Substitutions in a minibinder against a Budvicia aquatica DUF2767 protein

The target was a DUF2767 domain-containing protein from Budvicia aquatica, possibly one domain of it.

Target sequence: MVAFPFSGNATIHHSLFILFVIYGRVMMSIENIKFMQDERCRIIGKAVCRLNTLGMEISRETIINTLHILISETDDVKLQQGIQQSIDMFIITNGKFN

Starting 63-residue minibinder: MIEEFIKAAEYIKEAIKEEEEKNGDEAVRRLKRAARQFLRLLIKLFGGDEELRRKAEEIEKEI

The predicted pose of the binder on its target:
């Protein structure tokens, strides 16, 4: 049992999830996929450009910190998801390499 | 995933071109330095991927 009584609105989330899955399979287009990829790339580039404007060092840590700030500056769920994916990519390399 | 980091560097290269159009020579130099720092960070983190290393070095030459 998912102990989900700790988070409300399960009925609404379940219906939206089903709609997104069905809609995505039928209505997904190459254009939407390319848009999501481009948005992630643009966010990473935006983080670098912001660090440059602020005169800050370009590092794993400063990029991650800047991406967290970008999440707080938007209400767009798709954009937040892309930013989080970018953060995850930098985190993944942190503990295992170099 | 790694290809997306290279595309991010391409977006920064486009930002450099836009900055050159605004004629900010010091701003262009600072943006180029930031772009090189980013490319070197990618090589440091993901340089085991030979394709990424080659592409990152190519972009650095273009900047």
């Amino acid at each position: 049992m998912v102990a989900f009584p700790f988070s409300g609105n399960a009925t609404i989330h379940h219906s939206l999830f089903i709609l997104f899955v069905i809609y995505g399979r039928v209505m997904m287009s190459i254009e939407n996929i390319k848009f999501m990829q481009d948005e992630r790339c643009r966010i990473i580039g935006k983080a670098v450009c912001r660090l440059n404007t602020l005169g800050m060092e370009i590092s794993r840590e400063t990029i991650i910190n800047t991406l967290h700030i970008l999440i707080s500056e938007t209400d767009d769920v798709k954009l937040q998801q892309g930013i989080q994916q970018s953060i995850d990519m930098f985190i993944i390399t942190n503990g295992k390499f170099n | 995933m790694i290809e997306e980091f290279i595309k991010a560097a391409e977006y920064i290269k486009e930002a450099i071109k836009e900055e050159e159009e605004k004629n900010g020579d010091e701003a262009v130099r600072r943006l180029k330095r930031a772009a090189r720092q980013f490319l070197r960070l990618l090589i440091k983190l993901f340089g085991g991927d030979e394709e990424l290393r080659r592409k990152a070095e190519e972009i650095e030459k273009e900047i």

The site was mostly helical, comprising target residues between Q37 and T53, the E57–S59 loop, R60, I63, M89, F90 and T93. The binder met it with its first two helices. All structures and binding effects described here were computed, not measured. Target residues are labelled as such, and all others are the binder's.

Mutant 1. M1Y/Q37E/K44H/L45V replaced residues touching target M89, I58, N98 (marginally) and F90, respectively. Its predicted binding was about level with the starting design, which was retained. Y1 moved to target R40 and Q85, E37 kept the hydrogen bond to the target I58 backbone, H44 made no steady contact, and V45 touched target F90 and T93. Gains and losses elsewhere, including F5 leaving target M89, may have cancelled.

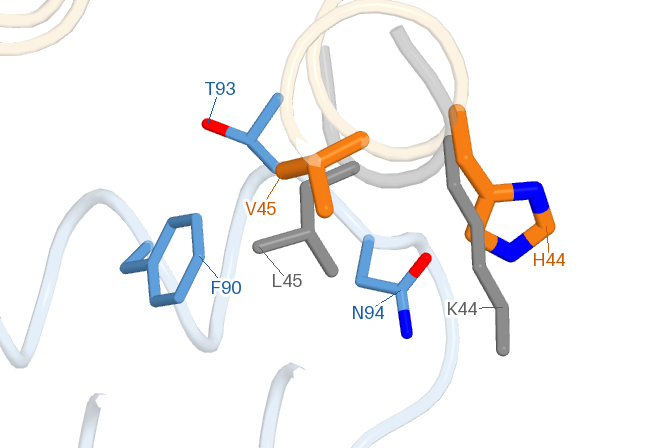
L45V and K44H near target F90, T93 and N94, with old side chains gray, new ones orange and target residues blue. Only one of the repeated predictions is pictured each time, with dashes for its possible hydrogen bonds; the description keeps to bonds found in a majority of the models.

Mutant 2. F5Y/A8R/L41F/L45F altered F5, which lay against target I44, M89 and F90, and residues touching target I44, S59 and F90. Predicted recognition was far poorer than in the starting design. No reliable pose emerged; arginine in place of a small alanine may have crowded target I44.

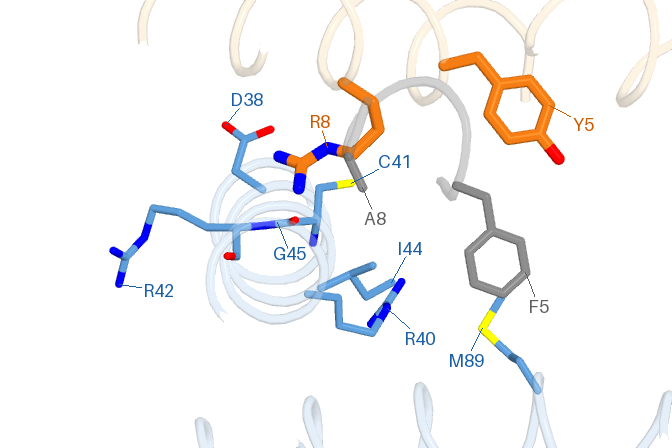
A8R and F5Y overlaid on the earlier pose, near target C41, I44 and M89.

Mutant 3. F5Y/K7L/L31I/L41E changed F5 again, along with K7 on target C41, L31 grazing target C49 and N52, and L41 on target S59. Next to the starting design, it was predicted to bind far worse. Its placement was uncertain, perhaps because a hydroxyl at position 5 and a charge at 41 suited nonpolar packing poorly.

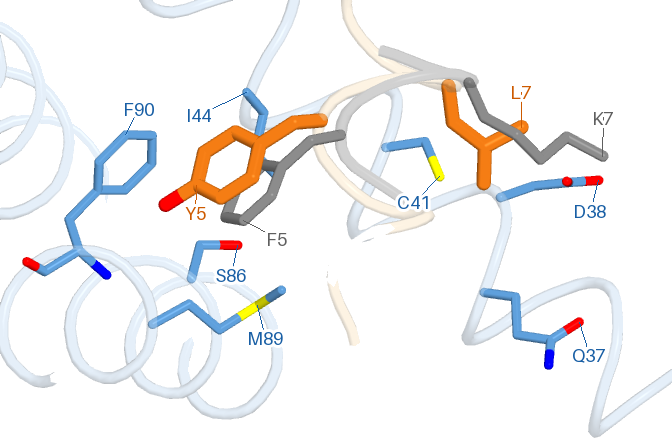
F5Y and K7L overlaid on the earlier pose, near target C41, I44 and F90.

Mutant 4. A34L/Q37F/K44E/L45R replaced A34, against target N52 and I58, the Q37 bond to the target backbone, peripheral K44, and L45 on target F90. Predicted affinity sank far below the starting design's. The complex could not be modelled confidently. Phenylalanine cannot form that hydrogen bond, and leucine may have been too bulky at 34.

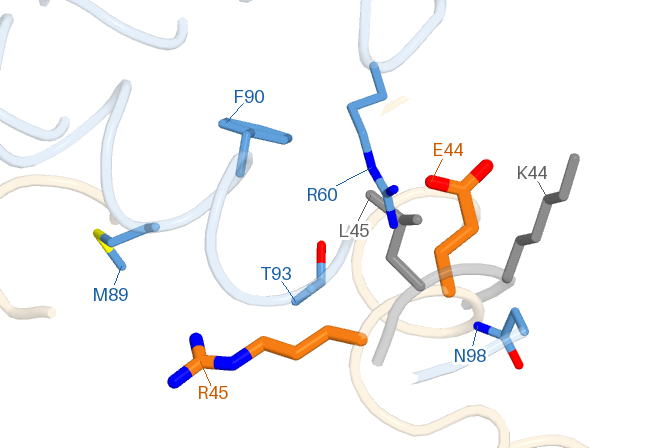
L45R and K44E overlaid on the earlier pose, near target R60, F90 and N98.

Mutant 5. M1V/F5M/Y11V/I12T changed the first helix's contacts with target M89 (M1), the I44/M89/F90 patch (F5), C41 and R42 (Y11), and G45 and V48 (I12). When these were introduced, predicted binding was weakened. No dependable pose remained, plausibly because two aromatic rings and other nonpolar surface had gone.

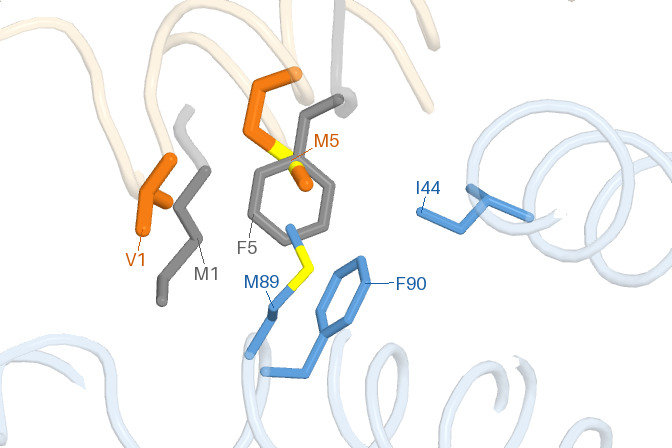
F5M and M1V near target I44, M89 and F90.

Mutant 6. E4Q/A8I/Y11A/A34E replaced E4, salt-bridged to target R40, Y11 on target C41 and R42, and the alanines against target I44 and N52. These substitutions probably impaired binding severely. The binder found no clear position. Losing the charge pair and ring, or enlarging the alanines, could each have contributed.

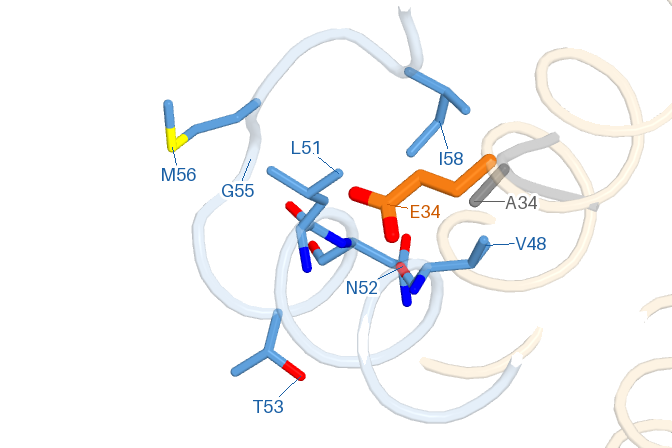
A34E overlaid on the earlier pose, near target V48, N52 and I58.

Mutant 7. L31N/F38I/L45H/F46L altered L31 near target N52, F38 on target V48, I58 and I63, and the residues on target F90 and T93. Set against the starting design, its predicted binding was far inferior. With no trustworthy pose, one possible explanation was that isoleucine could not fill the hydrophobic space F38 had occupied.

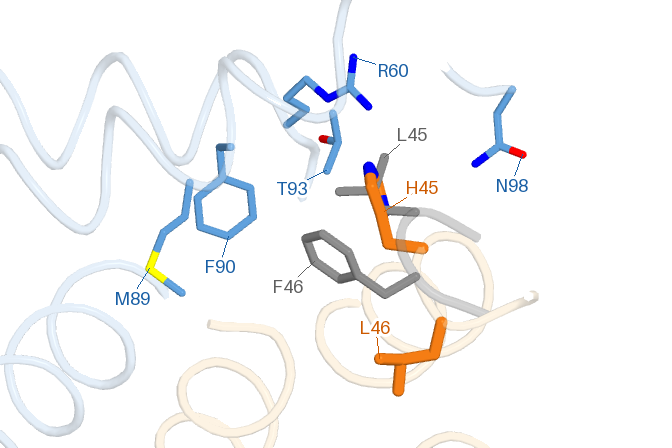
L45H and F46L overlaid on the earlier pose, near target F90 and T93.

Mutant 8. E4A/R30F/Q37D/F38I changed the partner of target R40, a faint contact with target N52, and two residues on target I58. Modelled recognition was much poorer than in the starting design. The pose was unresolved. The salt bridge and F38 ring were both gone, and aspartate may have been too short to reach the target backbone.

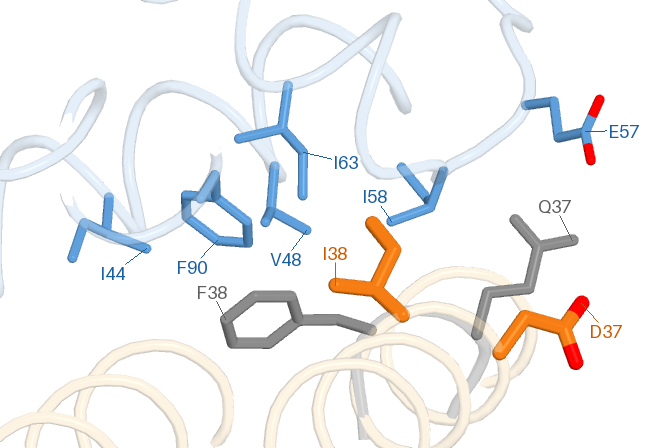
F38I and Q37D overlaid on the earlier pose, near target V48, I58 and I63.

Mutant 9. E4D/R30S/L41V shortened residues that touched target R40, N52 and S59, respectively. It was predicted to bind far worse than the starting design. No convincing complex formed, although position 4 stayed acidic and 41 hydrophobic, suggesting that reach mattered as well as chemistry.

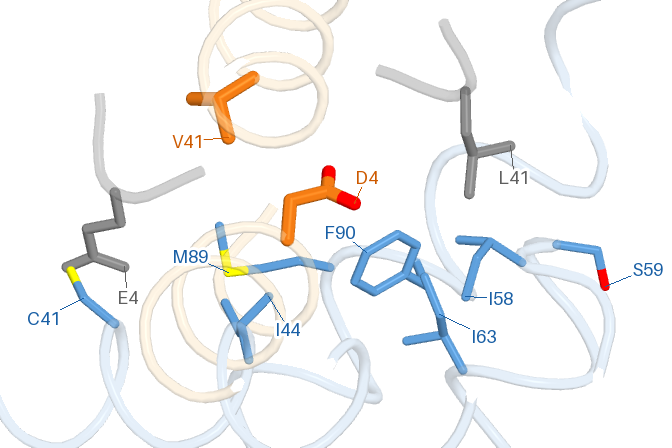
E4D and L41V overlaid on the earlier pose, near target C41, S59 and M89.

Mutant 10. I12V/A34S/L45M/G47P replaced I12 on target G45 and V48, A34 on target N52 and I58, L45 on target F90, and a loop glycine without steady contacts. Predicted affinity rose far above the starting design's, and this became the best design so far, with all four substitutions carried forward. V12 kept its contacts, M45 added target T93, and P47 stayed off the target. S34 and the L31 backbone each gained a hydrogen bond to target N52, while E4 added packing on target Q37 and M89. Serine probably supplied a polar partner without crowding, and proline may have stiffened the loop, but neither was tested alone.

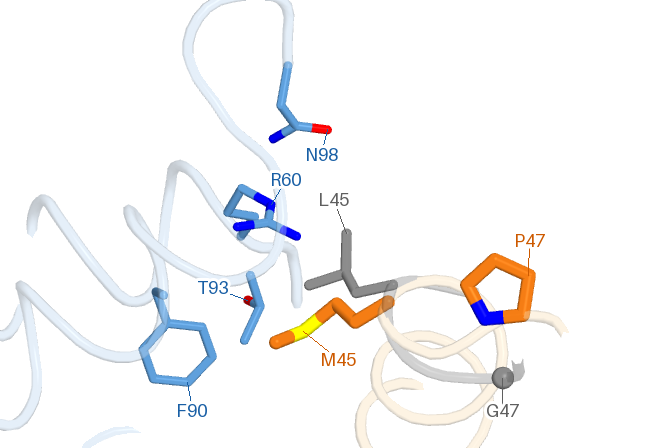
L45M and G47P near target R60, F90 and T93.

Mutant 11. I2L/S34A/D49S/L52A replaced S34, bonded to target N52, and three residues without steady target contacts. Introduced into mutant 10, they greatly weakened predicted binding. The pose shifted, and although A34 still touched target N52 and I58, both hydrogen bonds to target N52 disappeared. This supported a role for serine, though L52A might also have loosened the binder's fold.

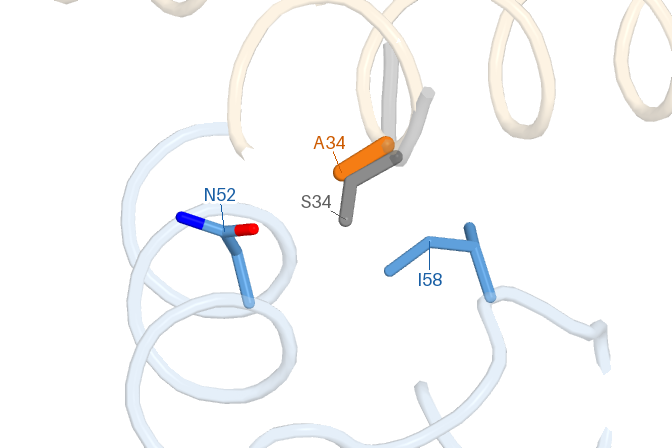
S34A beside target N52 and I58.

Mutant 12. F5L/Q37Y/L41F changed F5 on the target's hydrophobic patch, Q37 on target I58, and L41 on target S59 and R60. Together they probably impaired binding greatly relative to mutant 10. The model gave no secure placement; leucine may have underfilled the patch while the new rings crowded the target loop.

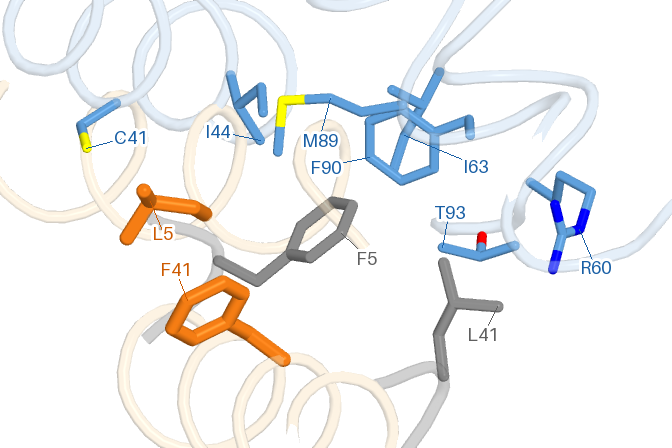
F5L and L41F overlaid on the earlier pose, near target I44, R60 and F90.

Mutant 13. E4R/L31F/S34D/F46H altered the partner of target R40, both residues bonded to target N52, and F46 on target T93. Set against mutant 10, its computed binding was far inferior. No reliable contacts could be assigned, but arginine at 4 would be expected to repel target R40.

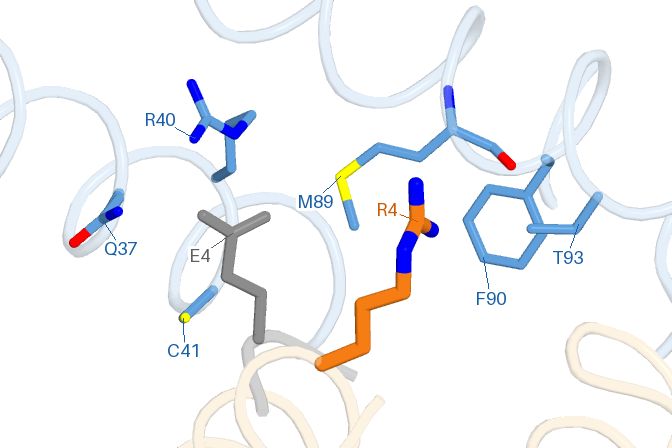
E4R overlaid on the earlier pose, near target Q37, R40 and C41.

Mutant 14. K7M/R30I/L31F/F46L replaced K7 on target C41, R30 and L31 at target N52, and F46 on target T93. Predicted recognition was far poorer than in mutant 10. The pose was uncertain and the cause unclear, though a ring at 31 might have displaced the backbone from target N52.

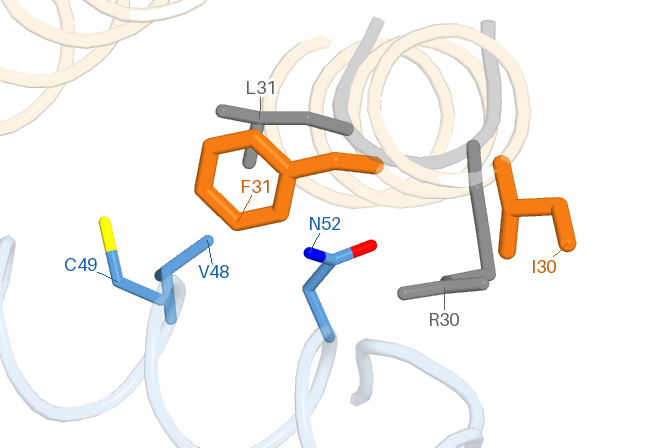
L31F and R30I overlaid on the earlier pose, near target V48, C49 and N52.

Mutant 15. E4A/A8S/Y11I/L41G changed residues meeting target R40, I44, R42 and S59, respectively. Next to mutant 10, it was predicted to bind much worse. No stable placement was found. Besides the lost salt bridge and packing, glycine may have destabilized the second helix.

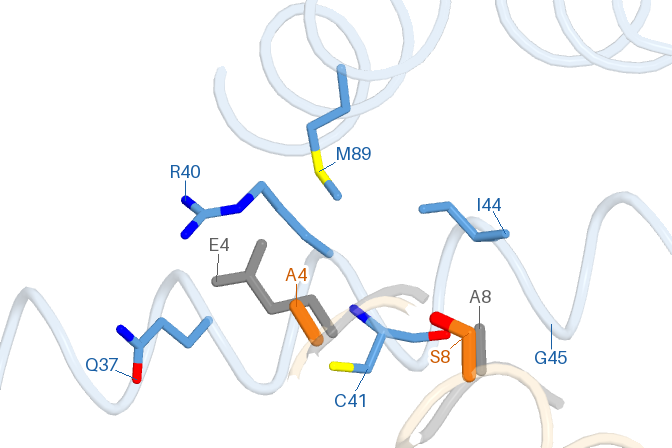
E4A and A8S overlaid on the earlier pose, near target R40, C41 and I44.

Mutant 16. N23G/F46Y/D49S changed three loop residues, of which only F46 steadily touched the target, at T93. Affinity probably rose above that of mutant 10, and all three were carried forward in the new best design so far. None of the new residues made a steady target contact, so contacts did not explain the gain. More favorable loop geometry was one possibility.

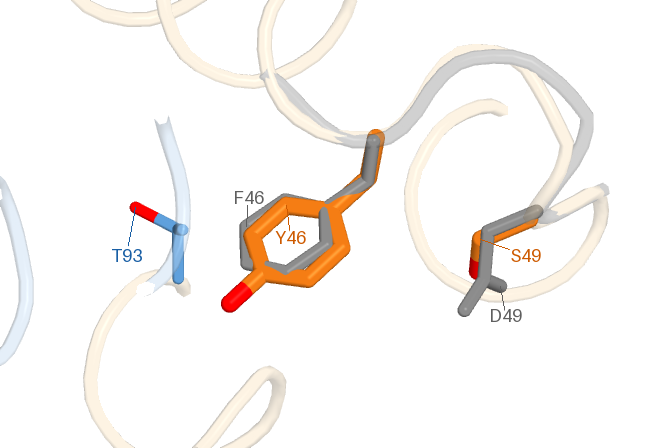
F46Y and D49S with target T93.

Mutant 17. M1L/K7M/F38V/M45H replaced residues on target M89, C41 and F90, plus F38, which now spanned target I44, V48, I58, I63 and F90. Introduced into mutant 16, they sharply weakened predicted binding. No credible pose remained; valine probably left much of the F38 space empty.

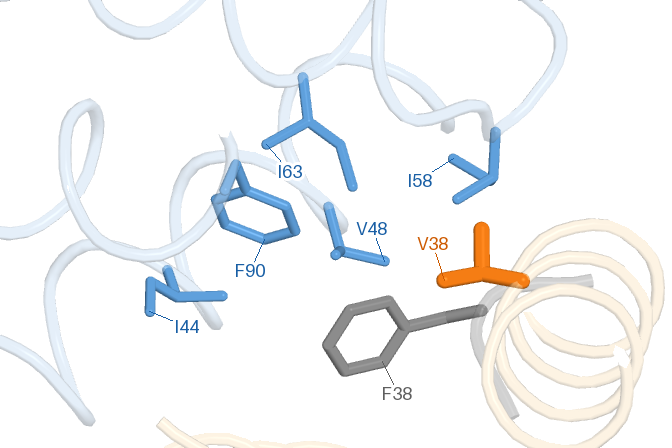
F38V overlaid on the earlier pose, near target I44, V48, I58, I63 and F90.

The best design overall was mutant 16, carrying I12V/N23G/A34S/L45M/F46Y/G47P/D49S. It had a confidently modelled interface and was predicted to bind far better than the start.

Final sequence: MIEEFIKAAEYVKEAIKEEEEKGGDEAVRRLKRSARQFLRLLIKMYPGSEELRRKAEEIEKEI

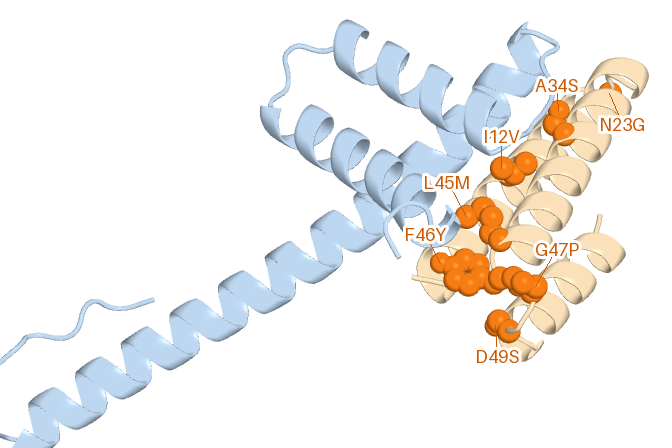
The final complex, with the target pale blue, the binder pale orange and changed side chains as orange spheres.

The predictions favored phenylalanines at binder positions 5 and 38, covering target I44, V48, I58, I63, M89 and F90, and glutamate at 4 opposite target R40. They favored alanine at 8, tyrosine at 11 and valine at 12 along the target helix, leucine at 41 by target S59 and R60, and an aliphatic side chain such as methionine at 45 on target F90. The preferred polar contacts were S34 and the L31 backbone to target N52, and glutamine or glutamate at 37 to the target I58 backbone.

The predictions disfavored mutants that shrank either phenylalanine, replaced E4 or L41, put bulk or charge at 8 or 34, or placed rings or charge at 45. Every substitution came in a group, so these preferences remained inferences about individual positions.